A tryptophan on a strand, set among leucines and phenylalanines, is the most distinctive feature of this site on a COMM domain-containing protein from Gamasina. Strands and a neighboring helix form a greasy surface around it, edged by arginines, lysines and acids. The starting binder was a 71-residue minibinder that laid two helices and a short N-terminal loop over this surface. Every structure and every verdict on binding below came from computation, not from an experiment.

Target sequence: MFSSTELKTLQLALPTLNSLSVADLECLCNAAIARIKAETTPSNERHLGDSLQLSSYQLTTCLSGLHCVLQSCVLHLTKPLALLKSLQELGLTAELAEKIASVWALNAQSLVSWARGDQTIQGKRLFLVSWEISSNVPNPQPGVALAFRVGDEQKVLQLDRAQLQMLFDRLQDVQKELDDLIV
Starting binder sequence: ETITAEEFIEIIDEVFRQPIEYVRAALASSSGGGSSSSRRLRRILRRALPQVREFKRFFEAFLEALEELEQ

Co-folded model of the target and the binder:
Amino acid sequence: MFSSTELKTLQLALPTLNSLSVADLECLCNAAIARIKAETTPSNERHLGDSLQLSSYQLTTCLSGLHCVLQSCVLHLTKPLALLKSLQELGLTAELAEKIASVWALNAQSLVSWARGDQTIQGKRLFLVSWEISSNVPNPQPGVALAFRVGDEQKVLQLDRAQLQMLFDRLQDVQKELDDLIV
Amino acid sequence: ETITAEEFIEIIDEVFRQPIEYVRAALASSSGGGSSSSRRLRRILRRALPQVREFKRFFEAFLEALEELEQ
Repeated sequence: MFSSTELKTLQLALPTLNSLSVADLECLCNAAIARIKAETTPSNERHLGDSLQLSSYQLTTCLSGLHCVLQSCVLHLTKPLALLKSLQELGLTAELAEKIASVWALNAQSLVSWARGDQTIQGKRLFLVSWEISSNVPNPQPGVALAFRVGDEQKVLQLDRAQLQMLFDRLQDVQKELDDLIV
Repeated sequence: ETITAEEFIEIIDEVFRQPIEYVRAALASSSGGGSSSSRRLRRILRRALPQVREFKRFFEAFLEALEELEQ
């Protein structure tokens, strides 16, 4: 079962996903797994998007959608056949849904083991629940409204472009600090 | 429920920077930690990084979408 946020992300990705060959979809699934395990970089993901002729937006929505699917499966210990049925009900073709379910089945033990280790480190988890990108009605400038969860609390905010840029820059600083320590 | 962008920055710092600060403090206080300490510290960093990368990618995609709307 997918949350409303997961459904929205998947629905945005669906036209792009349904346009892919089974082989291309498998590449994206493996990239999502690598993303979950922190075994990839943004540069590697951009190269994949270029080779699949996907825009940055298409790549991001597809990878985030597949990431959400796999994380939901880890959380609920979803059986591959149940995942297959849920994906077909969402609107994926049978062939593509079968590939995703197969990738989940083959990687389930590894992903569950990785997630169990995650619970020993404290700190609140941050989840993006939903978003809405708006043109300037009623606002004079475009913006984004976000709903997210931190721990057990849901919070909402509205951001204009400058605020969104400031937050992106802060996340980039954090990522650089992490990259410097992981070497 | 409804927060400001500045409050969200505080949440980013709490969620993402506190694990980093924990690791730095542990490294500074231990000049030769054992392999289990090093493995635990690497695990902390490897779990934080994907979340940061995912949010960064979403915000990058949002910025691109807003730029297209502003045309």

The tryptophan is the target's W131, and the binder's F62 lay against it. On the binder's first helix, F8 reached the target's L126, F148, L157 and L167. On the second, L66 and E70 met P142 and R161, while the loop paired its backbone with V156.

The first variant combined F8K with R53N, both on the binder's helices. Here's the takeaway for F8K + R53N: predicted binding deteriorates. F8 had filled a greasy pocket; K8 kept contact with the target's L157 and L167 but lost L126 and F148, while hydrogen-bonding to Q163 and the backbone of Q158. R53 had a salt bridge with the target's D179, and N53 kept only a hydrogen bond to Q175. A charged side chain probably suited the pocket poorly, though the pair can't be separated. Neither mutation was kept.

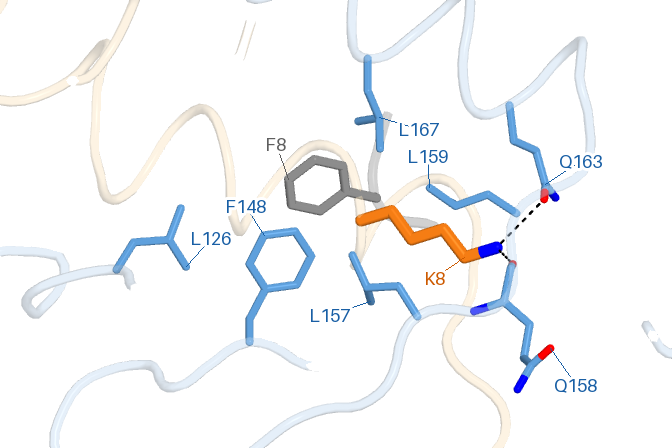
F8K in close-up, with the old side chain in gray, the new one in orange and target residues including L126, F148, L157 and Q163 in blue. Throughout, dashed lines are the polar contacts of just the one model drawn; some don't hold up in repeat predictions, and the text doesn't count them.

Next came F8Y with A48G, the latter in the middle of the second helix. F8Y + A48G was predicted to be unfavorable for binding. Y8 touched the same four target residues as F8, and residue 48 made only faint contact either way, shifting from the target's L178 to I121. Elsewhere, the binder's L49 lost I182 and F58 lost W131. Tyrosine's hydroxyl may have been unwelcome among greasy neighbors, but A48G could have contributed too. The starting design remained the best design so far.

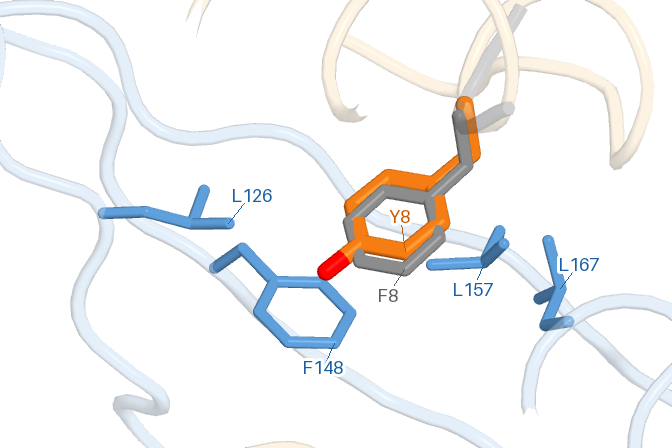
F8Y in close-up, with the old binder laid onto the new pose and the target's L126, F148, L157 and L167 shown.

L49D and L63I both fell on the second helix. The L49D + L63I variant was predicted to bind the target more avidly than the best design so far. L49 had rested on the target's L178 and I182; D49 kept I182 and gained a hydrogen bond to Q175, despite sitting near the like-charged D179. I63 gave up F168 but held L164 and Q165 and added R161, which the binder's E67 and E70 now also contacted. The contacts don't clearly explain the gain, nor show which mutation supplied it. Both were carried forward together.

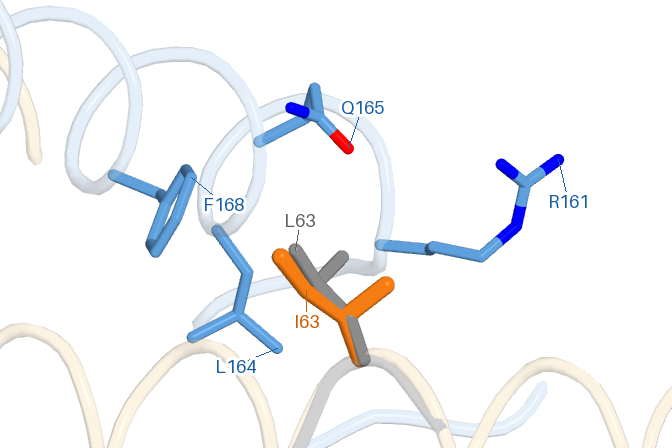
L63I in close-up, with the old binder laid onto the new pose and the target's R161, L164, Q165 and F168 shown.

R17F on the first helix and L66H near the end of the second were then evaluated together, and the resulting binder was predicted to be a looser binder of the target than the best design so far. R17 had formed a salt bridge with the target's E177; F17 merely lay against E177, R170 and V174. L66 had touched P142, G143, R161 and L164. H66 lost G143 and L164, though its side chain hydrogen-bonded to the backbone of P142. Losing a charge pair and some greasy contact may both have hurt. The two mutations were dropped.

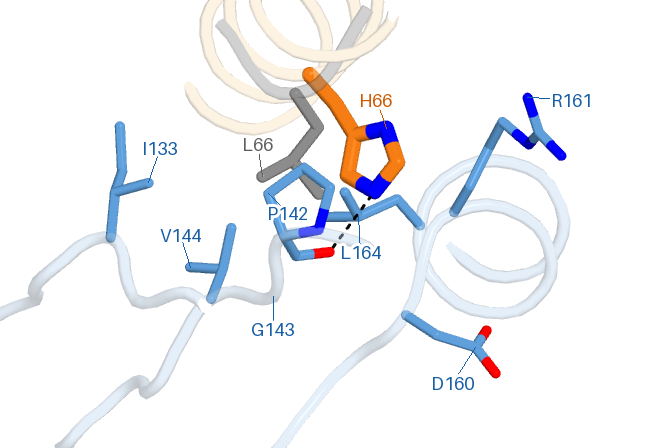
L66H in close-up, with target residues including P142, G143, R161 and L164 shown.

What was modeled next was E1A in the loop with E14A on the first helix, and the pair appeared to leave predicted binding to the target unaffected. E1 had a salt bridge with the target's K155 but also sat near the like-charged E153. A1 lost that side-chain pairing, while its backbone still hydrogen-bonded to V156 and now to Q154. E14 had a salt bridge with K124, and A14 had no lasting contact. These exposed charge pairs perhaps contributed little. With no gain, the best design so far kept both glutamates.

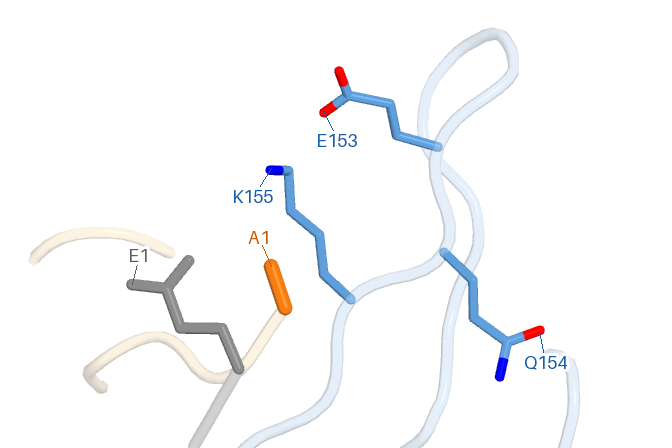
E1A in close-up, with the target's E153, Q154 and K155 shown.

R24Q changed the first helix and S36Y the start of the second. Here's the takeaway for R24Q + S36Y: predicted binding holds steady. In the best design so far, R24 only brushed the target's E177 and L181; Q24 settled against L181. Neither S36 nor Y36 made a lasting contact with the target, so a neutral result was unsurprising. Neither mutation was adopted.

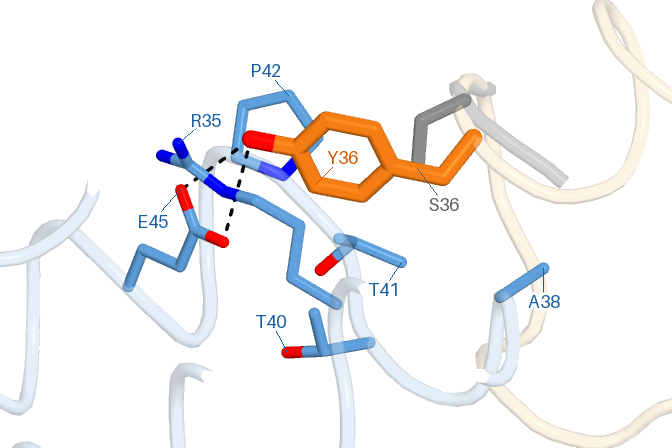
S36Y in close-up, with the old binder laid onto the new pose and target residues including R35, T40, P42 and E45 shown.

V23I and R24F sat side by side on the first helix. V23I + R24F was predicted to be unfavorable for binding. This was despite new local contacts: I23 reached the target's I121, where V23 had only grazed L181, and F24 lay against L181. Meanwhile, the binder's L45 lost I182 and F62 lost L128. The contacts leave the result largely unexplained, and the two mutations can't be told apart. V23 and R24 stayed.

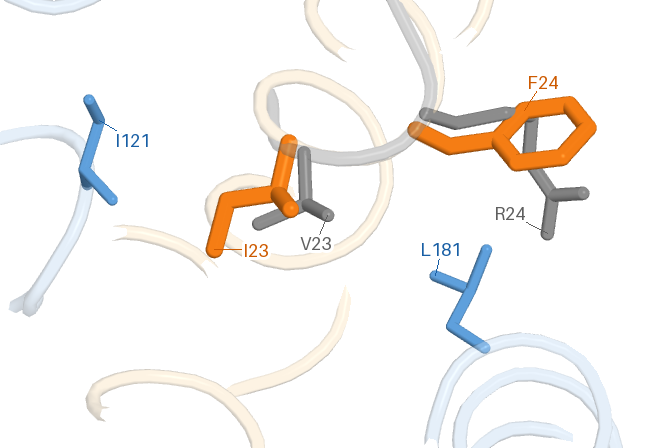
V23I and R24F in close-up, with the old binder laid onto the new pose and the target's I121 and L181 shown.

L45V trimmed a greasy side chain on the second helix. The L45V variant was predicted to bind the target about as well as the best design so far. L45 had touched the target's L178, L181 and I182, and V45 touched all three as well. The smaller side chain apparently still gave enough greasy cover here. L45 was retained.

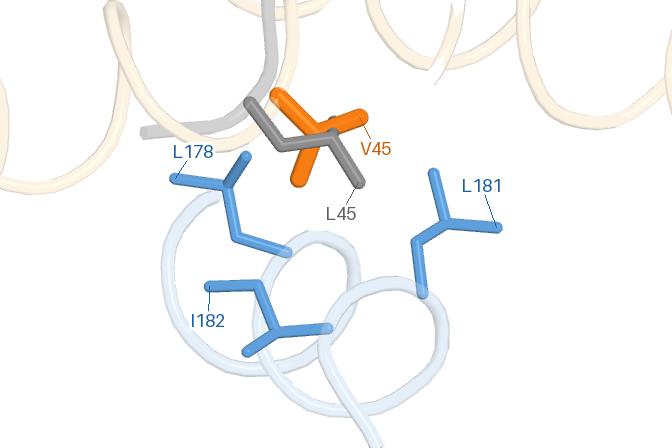
L45V in close-up, with the target's L178, L181 and I182 shown.

I3Y in the loop and P19L on the first helix were evaluated together, and the resulting binder was predicted to be a far looser binder of the target than the best design so far. I3 had touched the target's F148 and K155. Y3 lost F148 and gained a hydrogen bond to K155, while its backbone kept the link to V156. L19 stayed against I121, as P19 had. Losing the greasy contact with F148 may have mattered, but it hardly accounts for so large a drop, and P19L can't be excluded. Both mutations were rejected.

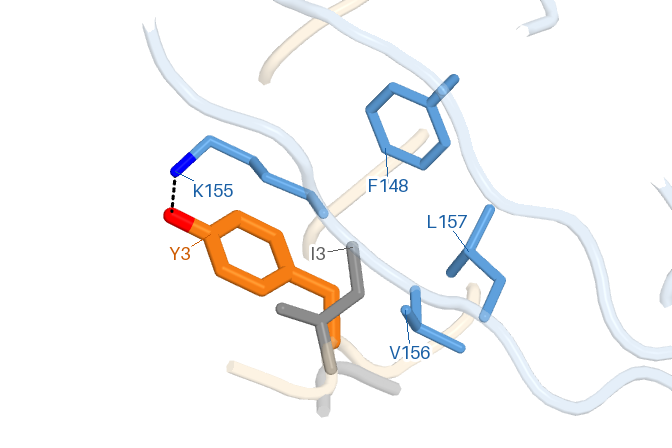
I3Y in close-up, with the target's F148, K155, V156 and L157 shown.

F8M returned to the pocket on the first helix, this time as a lone mutation. What was modeled was F8M, and it appeared to enhance predicted binding to the target. M8 touched the same four residues as F8: L126, F148, L157 and L167. Nearby, the binder's I3 gained L157 and I12 gained L167, though I11 lost K155 and F55 lost L128. Methionine is greasy like phenylalanine but more flexible, which may have let it fit better. F8M joined L49D and L63I in the best design so far.

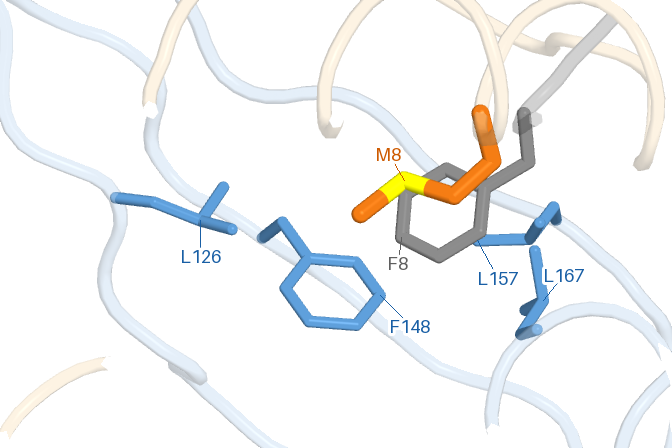
F8M in close-up, with the target's L126, F148, L157 and L167 shown.

L66W put a large aromatic near the end of the second helix. Here's the takeaway for L66W: predicted binding deteriorates. L66 had touched the target's P142, G143, R161 and L164. W66 kept the first three and added V144 and D160, but lost L164; the binder's F62 also lost L128. Tryptophan was probably too bulky for this spot. L66 stayed.

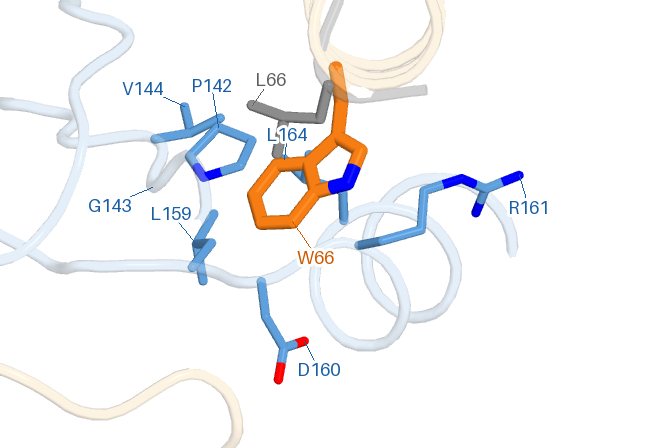
L66W in close-up, with target residues including P142, G143, D160, R161 and L164 shown.

Q51E and L66V both changed the second helix. Q51E + L66V was predicted to be neutral for binding. Q51 had only skimmed the target's R125, whereas E51 formed a salt bridge with it. V66 preserved all four of L66's contacts, so a smaller greasy side chain seemed adequate there. The new charge pair brought no visible benefit, and neither mutation was carried forward.

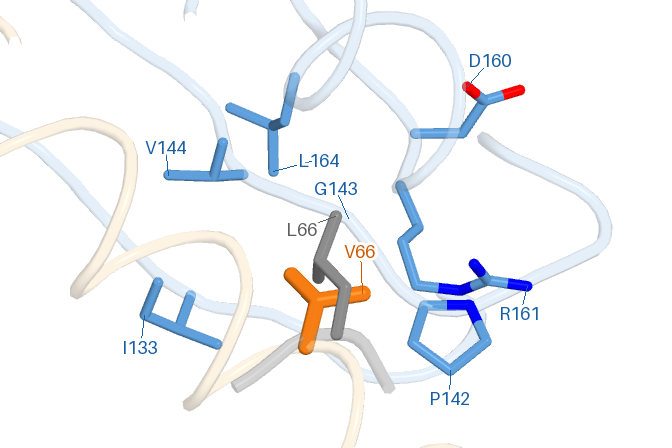
L66V in close-up, with target residues including P142, G143, R161 and L164 shown.

Y22E swapped an aromatic for an acid on the first helix. The Y22E variant was predicted to bind the target about as well as the best design so far. Y22's side chain had hydrogen-bonded to the backbone of the target's R116 and G117 and lain against T120; E22 only skimmed I121. Given how much contact vanished, the contacts don't explain the even result. Y22 remained.

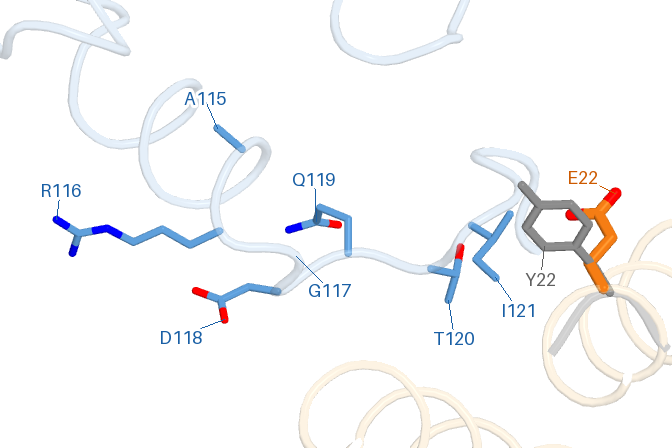
Y22E in close-up, with target residues including R116, G117, T120 and I121 shown.

E54I, on the second helix, was evaluated alone, and the resulting binder was predicted to be as tight a binder of the target as the best design so far. Neither E54 nor I54 had a lasting contact with the target, which fits the lack of effect. E54 was kept.

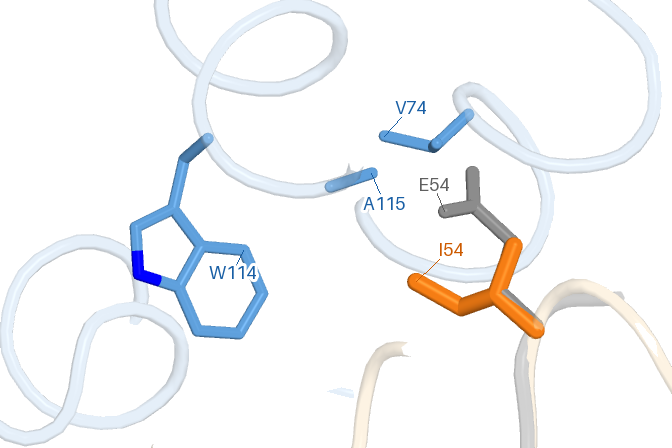
E54I in close-up, with the old binder laid onto the new pose and the target's V74, W114 and A115 shown.

What was modeled next was I20V on the first helix, and it appeared to leave predicted binding to the target unaffected. V20 touched the target's E177 and L178, just as I20 had. Losing one small greasy group seemed to cost little. I20 stayed.

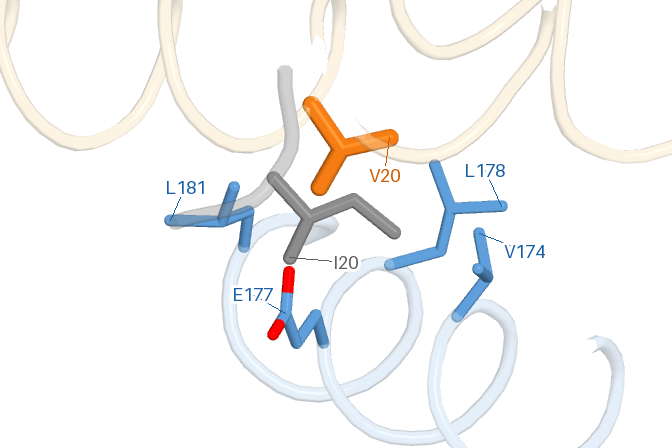
I20V in close-up, with the target's V174, E177, L178 and L181 shown.

The overall best design was therefore the start plus L49D, L63I and F8M, and it was predicted to bind better than the start.

Final binder sequence: ETITAEEMIEIIDEVFRQPIEYVRAALASSSGGGSSSSRRLRRILRRADPQVREFKRFFEAFIEALEELEQ

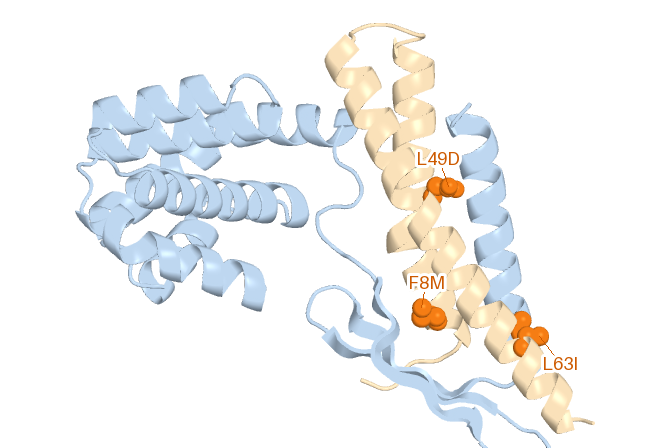
The whole final complex, with the target in pale blue, the binder in pale orange and the side chains that differ from the start as orange spheres.

For this target, the predictions favor a greasy core with selective polar contacts around it. Binder position 8 wants a flexible, uncharged, greasy side chain against L126, F148, L157 and L167: methionine beat phenylalanine on its own, while lysine and tyrosine each did worse alongside a second mutation. Position 66 favors a mid-sized greasy residue near P142 and L164. Leucine served well and valine appeared adequate, tryptophan was too much, and histidine fell short in a pair. Positions 20 and 45 tolerated valine against the helix carrying L178. The binder's F59 and F62 cover much of the greasy surface, but neither was varied, so their importance is only inferred.

At the rim, D49 and I63 are worth keeping together, since their separate effects are unknown. I3, R17 and P19 are also best left alone, with the caution that each was changed only in a pair. Extra charge pairs or aromatics are no sure route to improvement: E51's salt bridge brought no predicted gain, and removing those of E1 and E14 brought no predicted loss. Above all, the predictions advise against putting charge into the pocket at position 8 or excess bulk at position 66, and against judging a mutation by its number of contacts alone.